User: What is the target, and where does the binder sit on it?

Model: The target is protein YebE from Vibrio vulnificus, possibly a single domain of it. The binder, a nanobody, is modelled against several helices and nearby loops. Every structure and every effect on binding here comes from computation, and none is measured.

User: Here is the target: MAYKVYNDWQGTQPNTGVTEAYNPQDNHHSVLIIKAMIAMAKADGHIDQQEMAQIEQALSEMNADEQVRQLVQQELQKPLDPTDIAKLATSPQQASEIYLASLIIADEQSFMEKAYLQELAKQLQLAPEVIEQLEQQLR

And the starting nanobody, numbered sequentially, with no antibody scheme: QVQLVESGGGLVQAGDSLRLSCAASGRTFLLIGMGWFRQAPGKERERVASIRVRSGSTDYADSVKGRFTISRDNAKRTLYLQMNTLKPEDTAVYYCAARSIYLYEYWGQGTQVTVSS

Co-folded model of the target and the binder:
Amino acid sequence: MAYKVYNDWQGTQPNTGVTEAYNPQDNHHSVLIIKAMIAMAKADGHIDQQEMAQIEQALSEMNADEQVRQLVQQELQKPLDPTDIAKLATSPQQASEIYLASLIIADEQSFMEKAYLQELAKQLQLAPEVIEQLEQQLR
Amino acid sequence: QVQLVESGGGLVQAGDSLRLSCAASGRTFLLIGMGWFRQAPGKERERVASIRVRSGSTDYADSVKGRFTISRDNAKRTLYLQMNTLKPEDTAVYYCAARSIYLYEYWGQGTQVTVSS
């Protein structure tokens, strides 16, 4: 299934990973996730204190160097464009991850945030039932 | 990438309370859900409680509803399980678990909770 749903805990034995197909140590993918978070944070015209704190927590946890922090500053200054964010996805799995990353930063969904998410989901080619299931993992 | 360390287990008497903690470290910004599971001797591991990281929405096994409360301190990246009115049937190894945006599930090593009659 191209858009696998993440509804159930697998509850397997300790030390048994379900899959290691994606390596989260890859800083490129972490930067992709941070870019999605920044774009979502910009959706209503400014980034609030809580959203900025979440972005800074992510940078700290990945041990971001100056180059990564400069990329983040560049992303903060860019005009919001859901098409540019959607192009970061090279697979249906990454499309789901970008959508979930966008939802992580959003504390409440203002009209502008909902409009951004709707356009992002369209550009990511996510089916409505996949969107509903992804949102349920966070609600 | 994410490490989970449980603490707070021990031996208590029926009717007592106990609070378990789970400290998360590493790239915790990727986490979308956390939970507590338990495994009693000779039984399969079961879900006790779970919490969604963004919404704070919680879910509980029927056997612990009204007695256990899951919570999370986002600033400290710590998950808690408050266990009130403990029964001998609650005796188990309790595991902290977390799920990331990448479908990875992370598990702690477990902490023993023993409730004597």
């Amino acid at each position: 299934m191209a858009y696998k749903v993440y509804n159930d805990w697998q509850g397997t034995q300790p030390n048994t990973g379900v899959t290691e197909a994606y390596n989260p140590q890859d800083n490129h993918h972490s930067v992709l996730i941070i870019k999605a978070m920044i774009a979502m944070a910009k959706a209503d015209g400014h980034i609030d204190q809580q959203e900025m704190a979440q972005i800074e927590q992510a940078l700290s946890e990945m041990n971001a160097d100056e180059q990564v922090r400069q990329l983040v500053q560049q992303e903060l200054q860019k005009p919001l464009d859901p098409t540019d964010i959607a192009k970061l996805a090279t697979s249906p799995q990454q499309a789901s991850e970008i959508y979930l990353a966008s939802l992580i930063i959003a504390d409440e969904q203002s009209f502008m945030e909902k409009a951004y998410l709707q356009e992002l989901a369209k550009q990511l080619q996510l089916a409505p039932e996949v969107i509903e299931q992804l949102e349920q993992q966070l609600r | 990438q994410v490490q989970l360390v449980e603490s707070g287990g021990g031996l208590v008497q029926a009717g007592d309370s106990l609070r378990l903690s789970c400290a998360a470290s590493g790239r915790t910004f990727l986490l979308i859900g956390m939970g507590w599971f338990r495994q009693a001797p000779g039984k399969e591991r079961e879900r006790v409680a779970s919490i969604r990281v963004r919404s704070g929405s919680t879910d509980y096994a029927d056997s612990v509803k009204g007695r256990f409360t899951i919570s999370r301190d986002n600033a400290k990246r710590t998950l808690y399980l408050q266990m009130n009115t403990l029964k001998p049937e609650d005796t188990a190894v309790y595991y902290c678990a977390a799920r990331s945006i990448y479908l990875y599930e992370y598990w702690g090593q477990g902490t023993q909770v023993t409730v004597s009659s």

Call the best design so far the parent sequence, and build each mutant on it. Is binding preserved in the R52->I + Y102->D mutant?

Model: Preserved and improved, the predictions say. In CDR2, I52 gives up arginine's hydrogen bonds to the target backbone but still rests against target L138 and R139, perhaps helped by having no positive charge beside R139. In CDR3, D102 loses tyrosine's contact with target Y22 and P24 and sits near the like-charged E97. Neither mutation can be credited alone, and both enter the parent sequence.

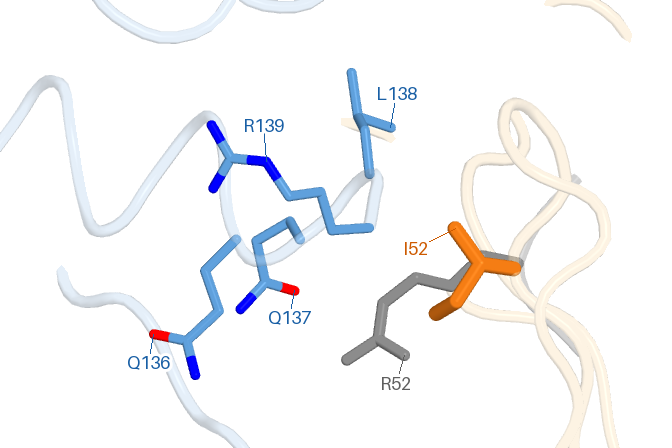
R52->I near target Q137, L138 and R139, with the old side chain gray, the new one orange and target residues blue. Only one of the repeated predictions is pictured each time, with dashes for its possible hydrogen bonds; the discussion ignores those that don't recur across predictions.

User: True or false: T28->V + G35->S would cost the binder some of its binding.

Model: False; predicted binding is retained. In CDR1, V28 lacks the hydroxyl that bonded to target E61 but keeps its backbone hydrogen bond, while S35 adds contact with target W9. With no net gain, the parent sequence stays.

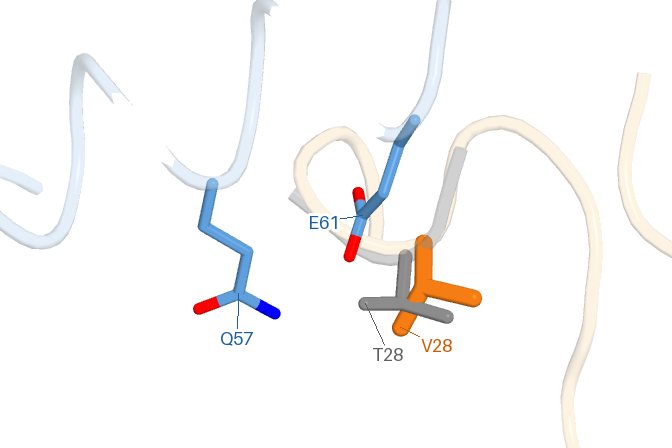
T28->V beside target Q57 and E61.

User: Tell me whether R27->K + Y104->R leaves binding better or worse.

Model: Neither; computed binding looks about equal. K27 in CDR1 still bonds to target S30 and lies against M62, exchanging a bond to N27 for one to the D26 backbone. Binder position 104 makes no lasting contact either way. Neither mutation is kept.

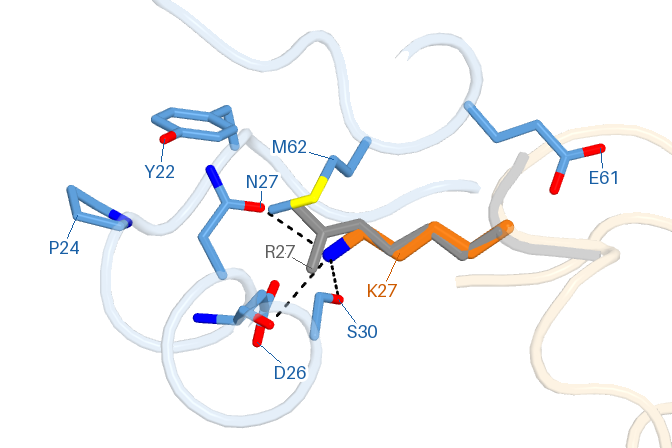
R27->K among target D26, N27, S30 and M62.

User: Is binding preserved with R54->K + E105->D?

Model: Yes, and it is predicted to improve. K54 in CDR2 keeps contact with target I104 and a hydrogen bond to the A106 backbone. D105 in CDR3 stays against target W9 but lets go of Q10 and G11. Elsewhere, binder Q1 reaches target E20 and binder L103 reaches target Q137. The shorter side chains may let the loops settle differently, though their own contacts don't explain the gain. Both are carried forward.

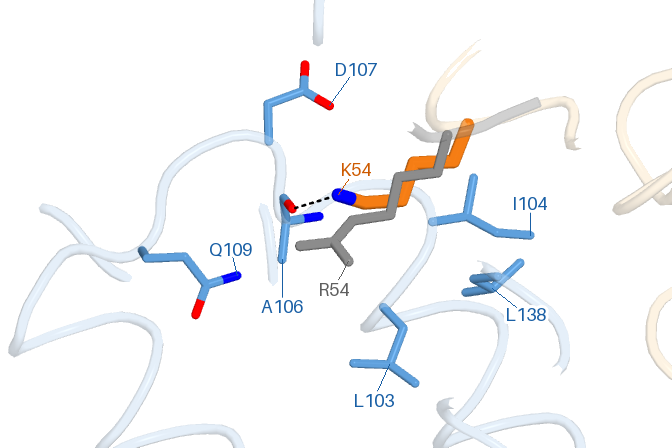
R54->K near target L103, I104, A106 and L138.

User: True or false: K54->S + L103->Q would cost some binding.

Model: True, and the predicted loss is large. S54 only grazes target I104 and loses the bond to the A106 backbone, while Q103 in CDR3 no longer holds target Q137. The binder shifts, and its I32 and F37 lose contacts too. Serine may be too short, glutamine too polar, or both. The mutant is dropped.

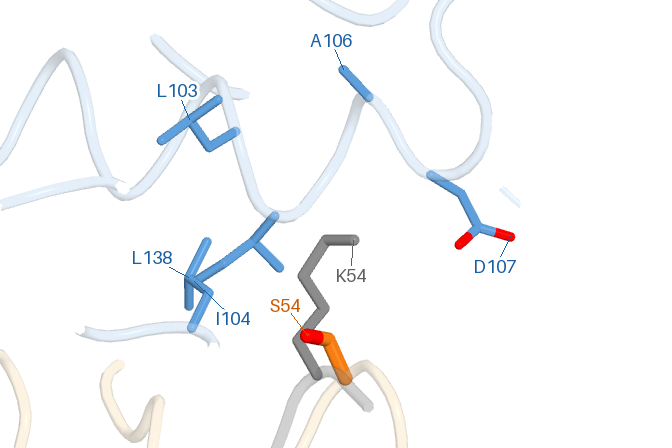
K54->S near target I104, A106 and L138.

User: Does R27->K + M34->I leave binding better or worse?

Model: Neither, as modelled. K27 holds target S30 and M62, though not D26 or N27, so arginine's extra bonds seem dispensable. Binder position 34 only brushes target W9 with either side chain. The parent sequence is unchanged.

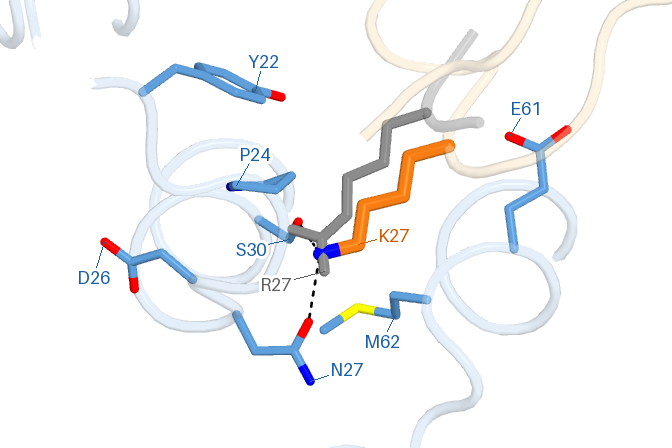
R27->K beside target N27, S30 and M62.

User: Does the K54->N + D102->H mutant preserve binding?

Model: Yes, it is expected to be essentially preserved. N54 lies against target I104 and bonds to its backbone, suggesting that this position can manage without a positive charge. H102 replaces the like-charge pairing with a hydrogen bond to target E97, but binder F29 loses some packing. Neither mutation is adopted.

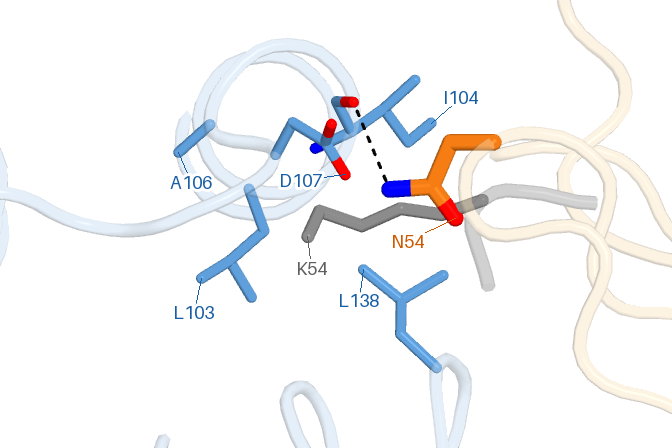
K54->N near target L103, I104 and A106.

User: True or false: L30->H + I32->K would cost some binding.

Model: True, predicted binding falls sharply. In the parent sequence, these CDR1 residues cover a largely hydrophobic surface: L30 meets target I33, and I32 meets target I104, Q137 and L138. Polar or charged groups would plausibly be costly to bury there, but the mutant has no reliable placement, so its contacts are unknown. It is discarded.

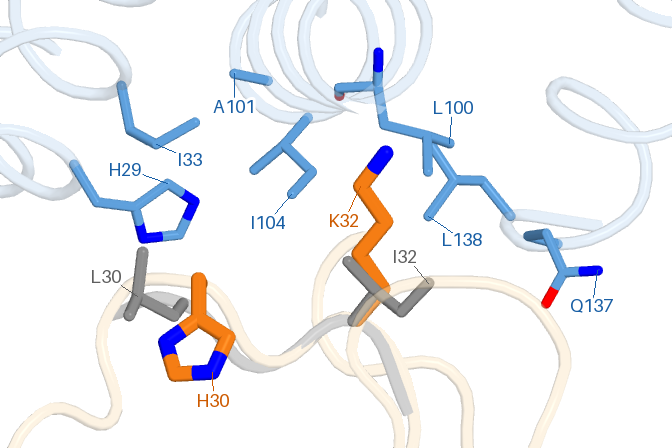
L30->H + I32->K laid onto the earlier design's pose, near target I33, I104, Q137 and L138.

User: Tell me whether G33->W + G35->H makes binding better or worse.

Model: Worse, by prediction. Both CDR1 glycines lie just within reach of target W9. W33 instead presses on target Q137 and bonds to its backbone, while H35 finds no stable partner. The binder moves and its R99 loses a bond to Q137, so the added bulk may displace it. The glycines stay.

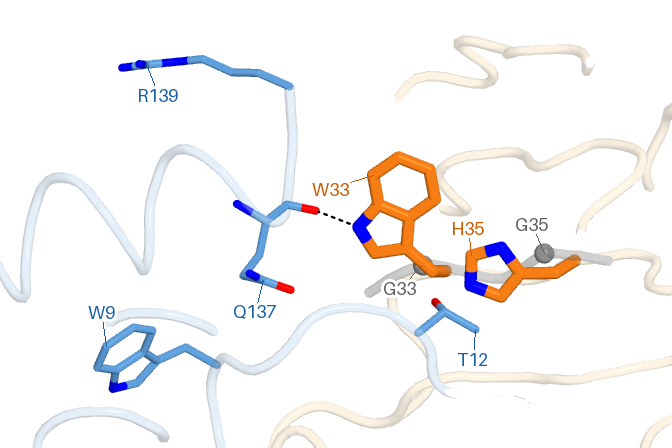
G33->W + G35->H near target W9 and Q137.

User: Is binding preserved with I101->V + D105->A?

Model: Essentially, yes, in the model. I101 in CDR3 nestles among target I33, E97, L100, A101 and I104, whereas V101 retains only L100. A105 hardly reaches target W9. The contacts don't explain why these losses cost so little. The parent sequence stands.

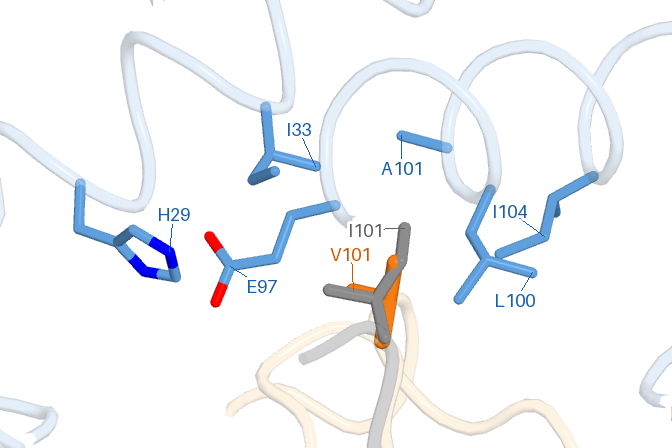
I101->V among target I33, L100, A101 and I104.

User: True or false: I32->L + L103->R would cost some binding.

Model: True, a great deal of predicted binding is lost. The binder can't be placed with confidence, leaving no new contacts to read. Leucine changes the shape presented to target I104 and L138, while arginine brings charge where binder L103 touched target Q137. Either could be responsible, and neither is kept.

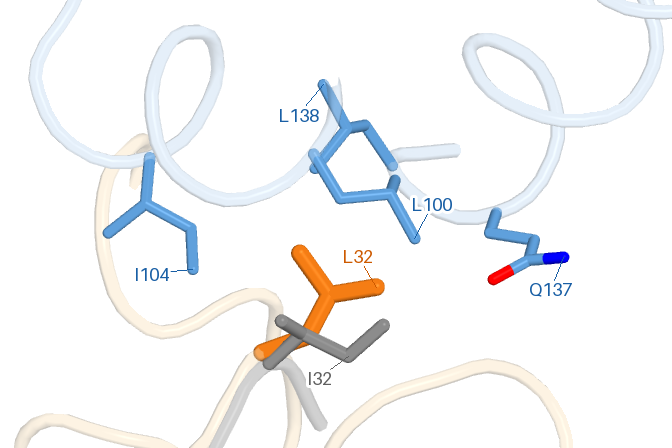
I32->L near target L100, I104, Q137 and L138.

User: Does G33->Y + Y104->H leave binding better or worse?

Model: Worse, as computed. Y33 gains contact with target W9, but binder I32 and R99 both lose hold of target Q137. H104 makes no regular contact, where tyrosine only skimmed target E20. As with tryptophan, a large ring at binder position 33 may crowd its neighbours. The mutant is set aside.

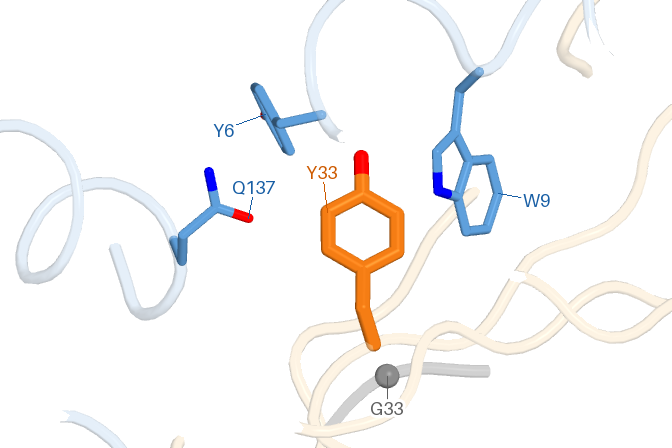
G33->Y near target Y6, W9 and Q137.

User: Is binding preserved in the D102->E + L103->W mutant?

Model: Yes, it is predicted to be about the same. E102 turns from target E97 to H29. W103 leaves target Q137 for Y6 and L100, while binder I32 loses some packing. Since the mutants with glutamine or arginine fared badly, binder position 103 may prefer a hydrophobic side chain. The parent sequence remains.

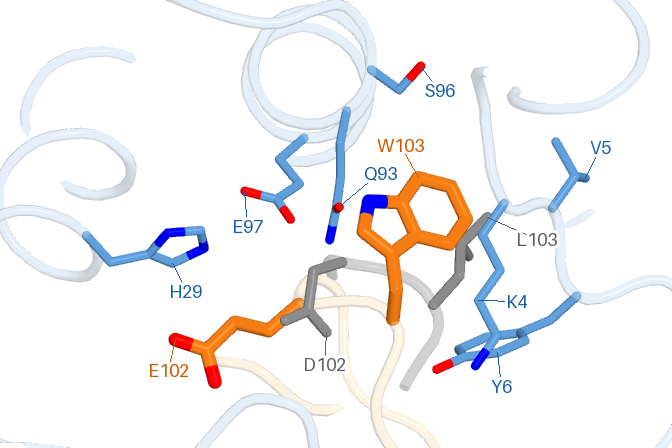
D102->E + L103->W near target Y6, H29 and E97.

User: True or false: F29->A + R99->H would cost some binding.

Model: False; binding is expected to hold, although the binder shifts. A29 in CDR1 loses the ring's contacts with target S30 and I33, but touches Q57 and A58 and keeps the backbone bond to E61. H99 in CDR3 does arginine's job, lying on target W9 and bonding to Q137. Neither goes forward.

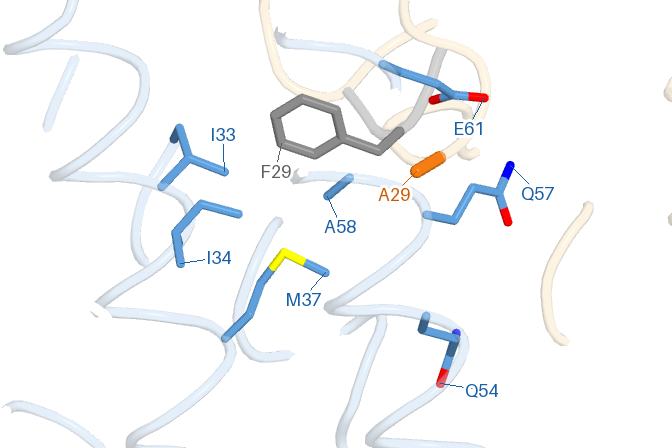
F29->A near target I33, Q57, A58 and E61.

User: Tell me whether D102->S + Y104->S leaves binding better or worse.

Model: Better, according to the predictions. S102 hydrogen-bonds to target E97, touches Y22 and bonds through its backbone to Q93. S104 stays peripheral, grazing target A21. Binder R99 also gains a salt bridge to target D8, and binder W107 meets target N15. Relieving the repulsion with E97 may help, but the histidine mutant did so without a net gain, so serine's small size or the change at 104 may matter too. Both join the parent sequence.

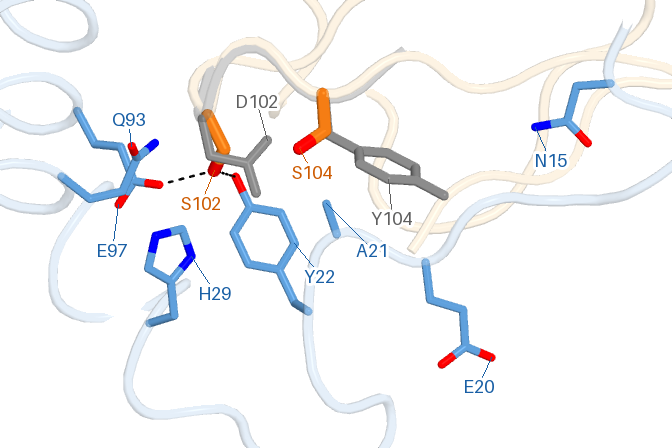
D102->S + Y104->S near target A21, Y22, Q93 and E97.

User: Is binding preserved with F29->I + S102->T?

Model: No, predicted binding is reduced. I29 keeps target A58 and E61 but trades S30 for Q54 and Q57. T102 retains the backbone bond to target Q93 yet loses Y22 and the hydrogen bond to E97. Binder L30, K54 and R99 also lose contacts. Both new side chains branch near the backbone, which may fit poorly here. Neither is retained.

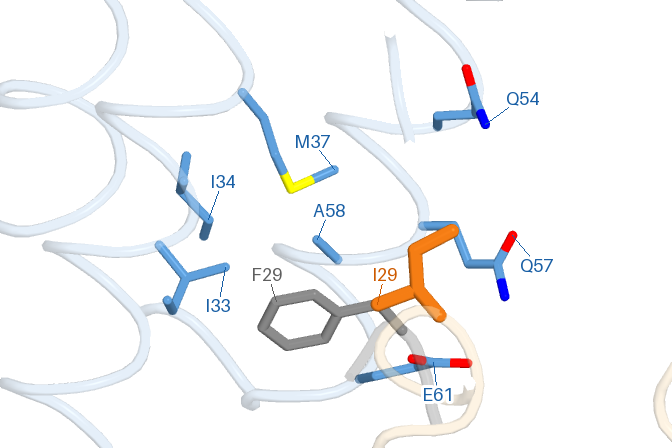
F29->I near target Q54, Q57, A58 and E61.

User: True or false: R27->K + S50->R would cost some binding.

Model: False; modelled binding is about level. K27 reproduces arginine's contacts with target N27, S30 and M62. In CDR2, R50 reaches target W9, where serine only brushed N7, but binder R99 loses its salt bridge to target D8. The parent sequence is kept.

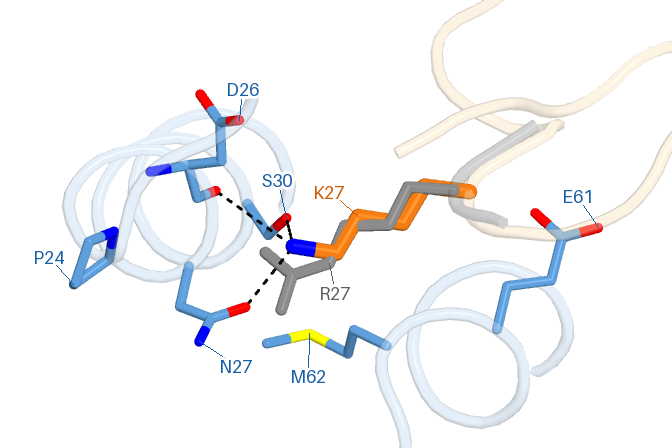
R27->K beside target N27, S30 and M62.

User: Which design is best overall, and what does this target want?

Model: The best carries R52->I + R54->K + Y102->S + Y104->S + E105->D. It is predicted to bind far better than the start, with a confidently modelled interface: QVQLVESGGGLVQAGDSLRLSCAASGRTFLLIGMGWFRQAPGKERERVASIIVKSGSTDYADSVKGRFTISRDNAKRTLYLQMNTLKPEDTAVYYCAARSISLSDYWGQGTQVTVSS

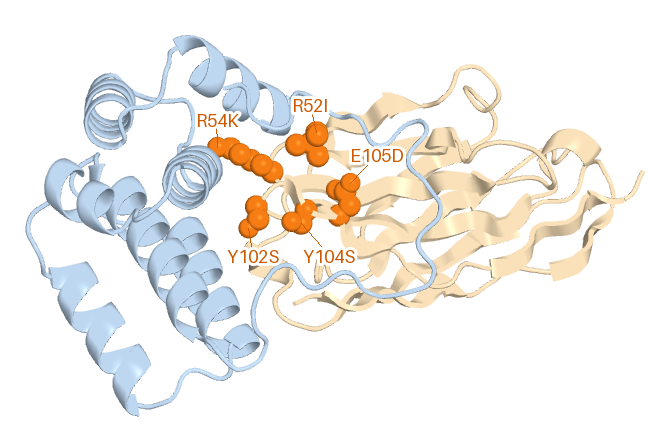
The final complex, with the target pale blue, the binder pale orange and side chains that differ from the start as orange spheres.

The predictions favor hydrophobic binder residues at 30, 32, 101 and 103, covering target I33, L100, I104, Q137 and L138, and isoleucine at 52 against target L138 and R139. Around these, they favor polar anchors on the binder: arginine or lysine at 27 for target S30, the backbone of 28 and 29 plus R77 for target E61, a donor such as lysine or asparagine at 54 for the target backbone around I104, and serine at 102 for target E97. Binder F37, R99 and D105 gather around target W9, while binder position 104 needs no large side chain.

They disfavor large rings at binder position 33, polar or charged residues in the hydrophobic patch, and replacing binder I32, even with leucine. Branched side chains at 29 and 102 together, or serine at 54, also call for caution. Because every mutant changes a pair of residues, these single-position preferences remain inferences.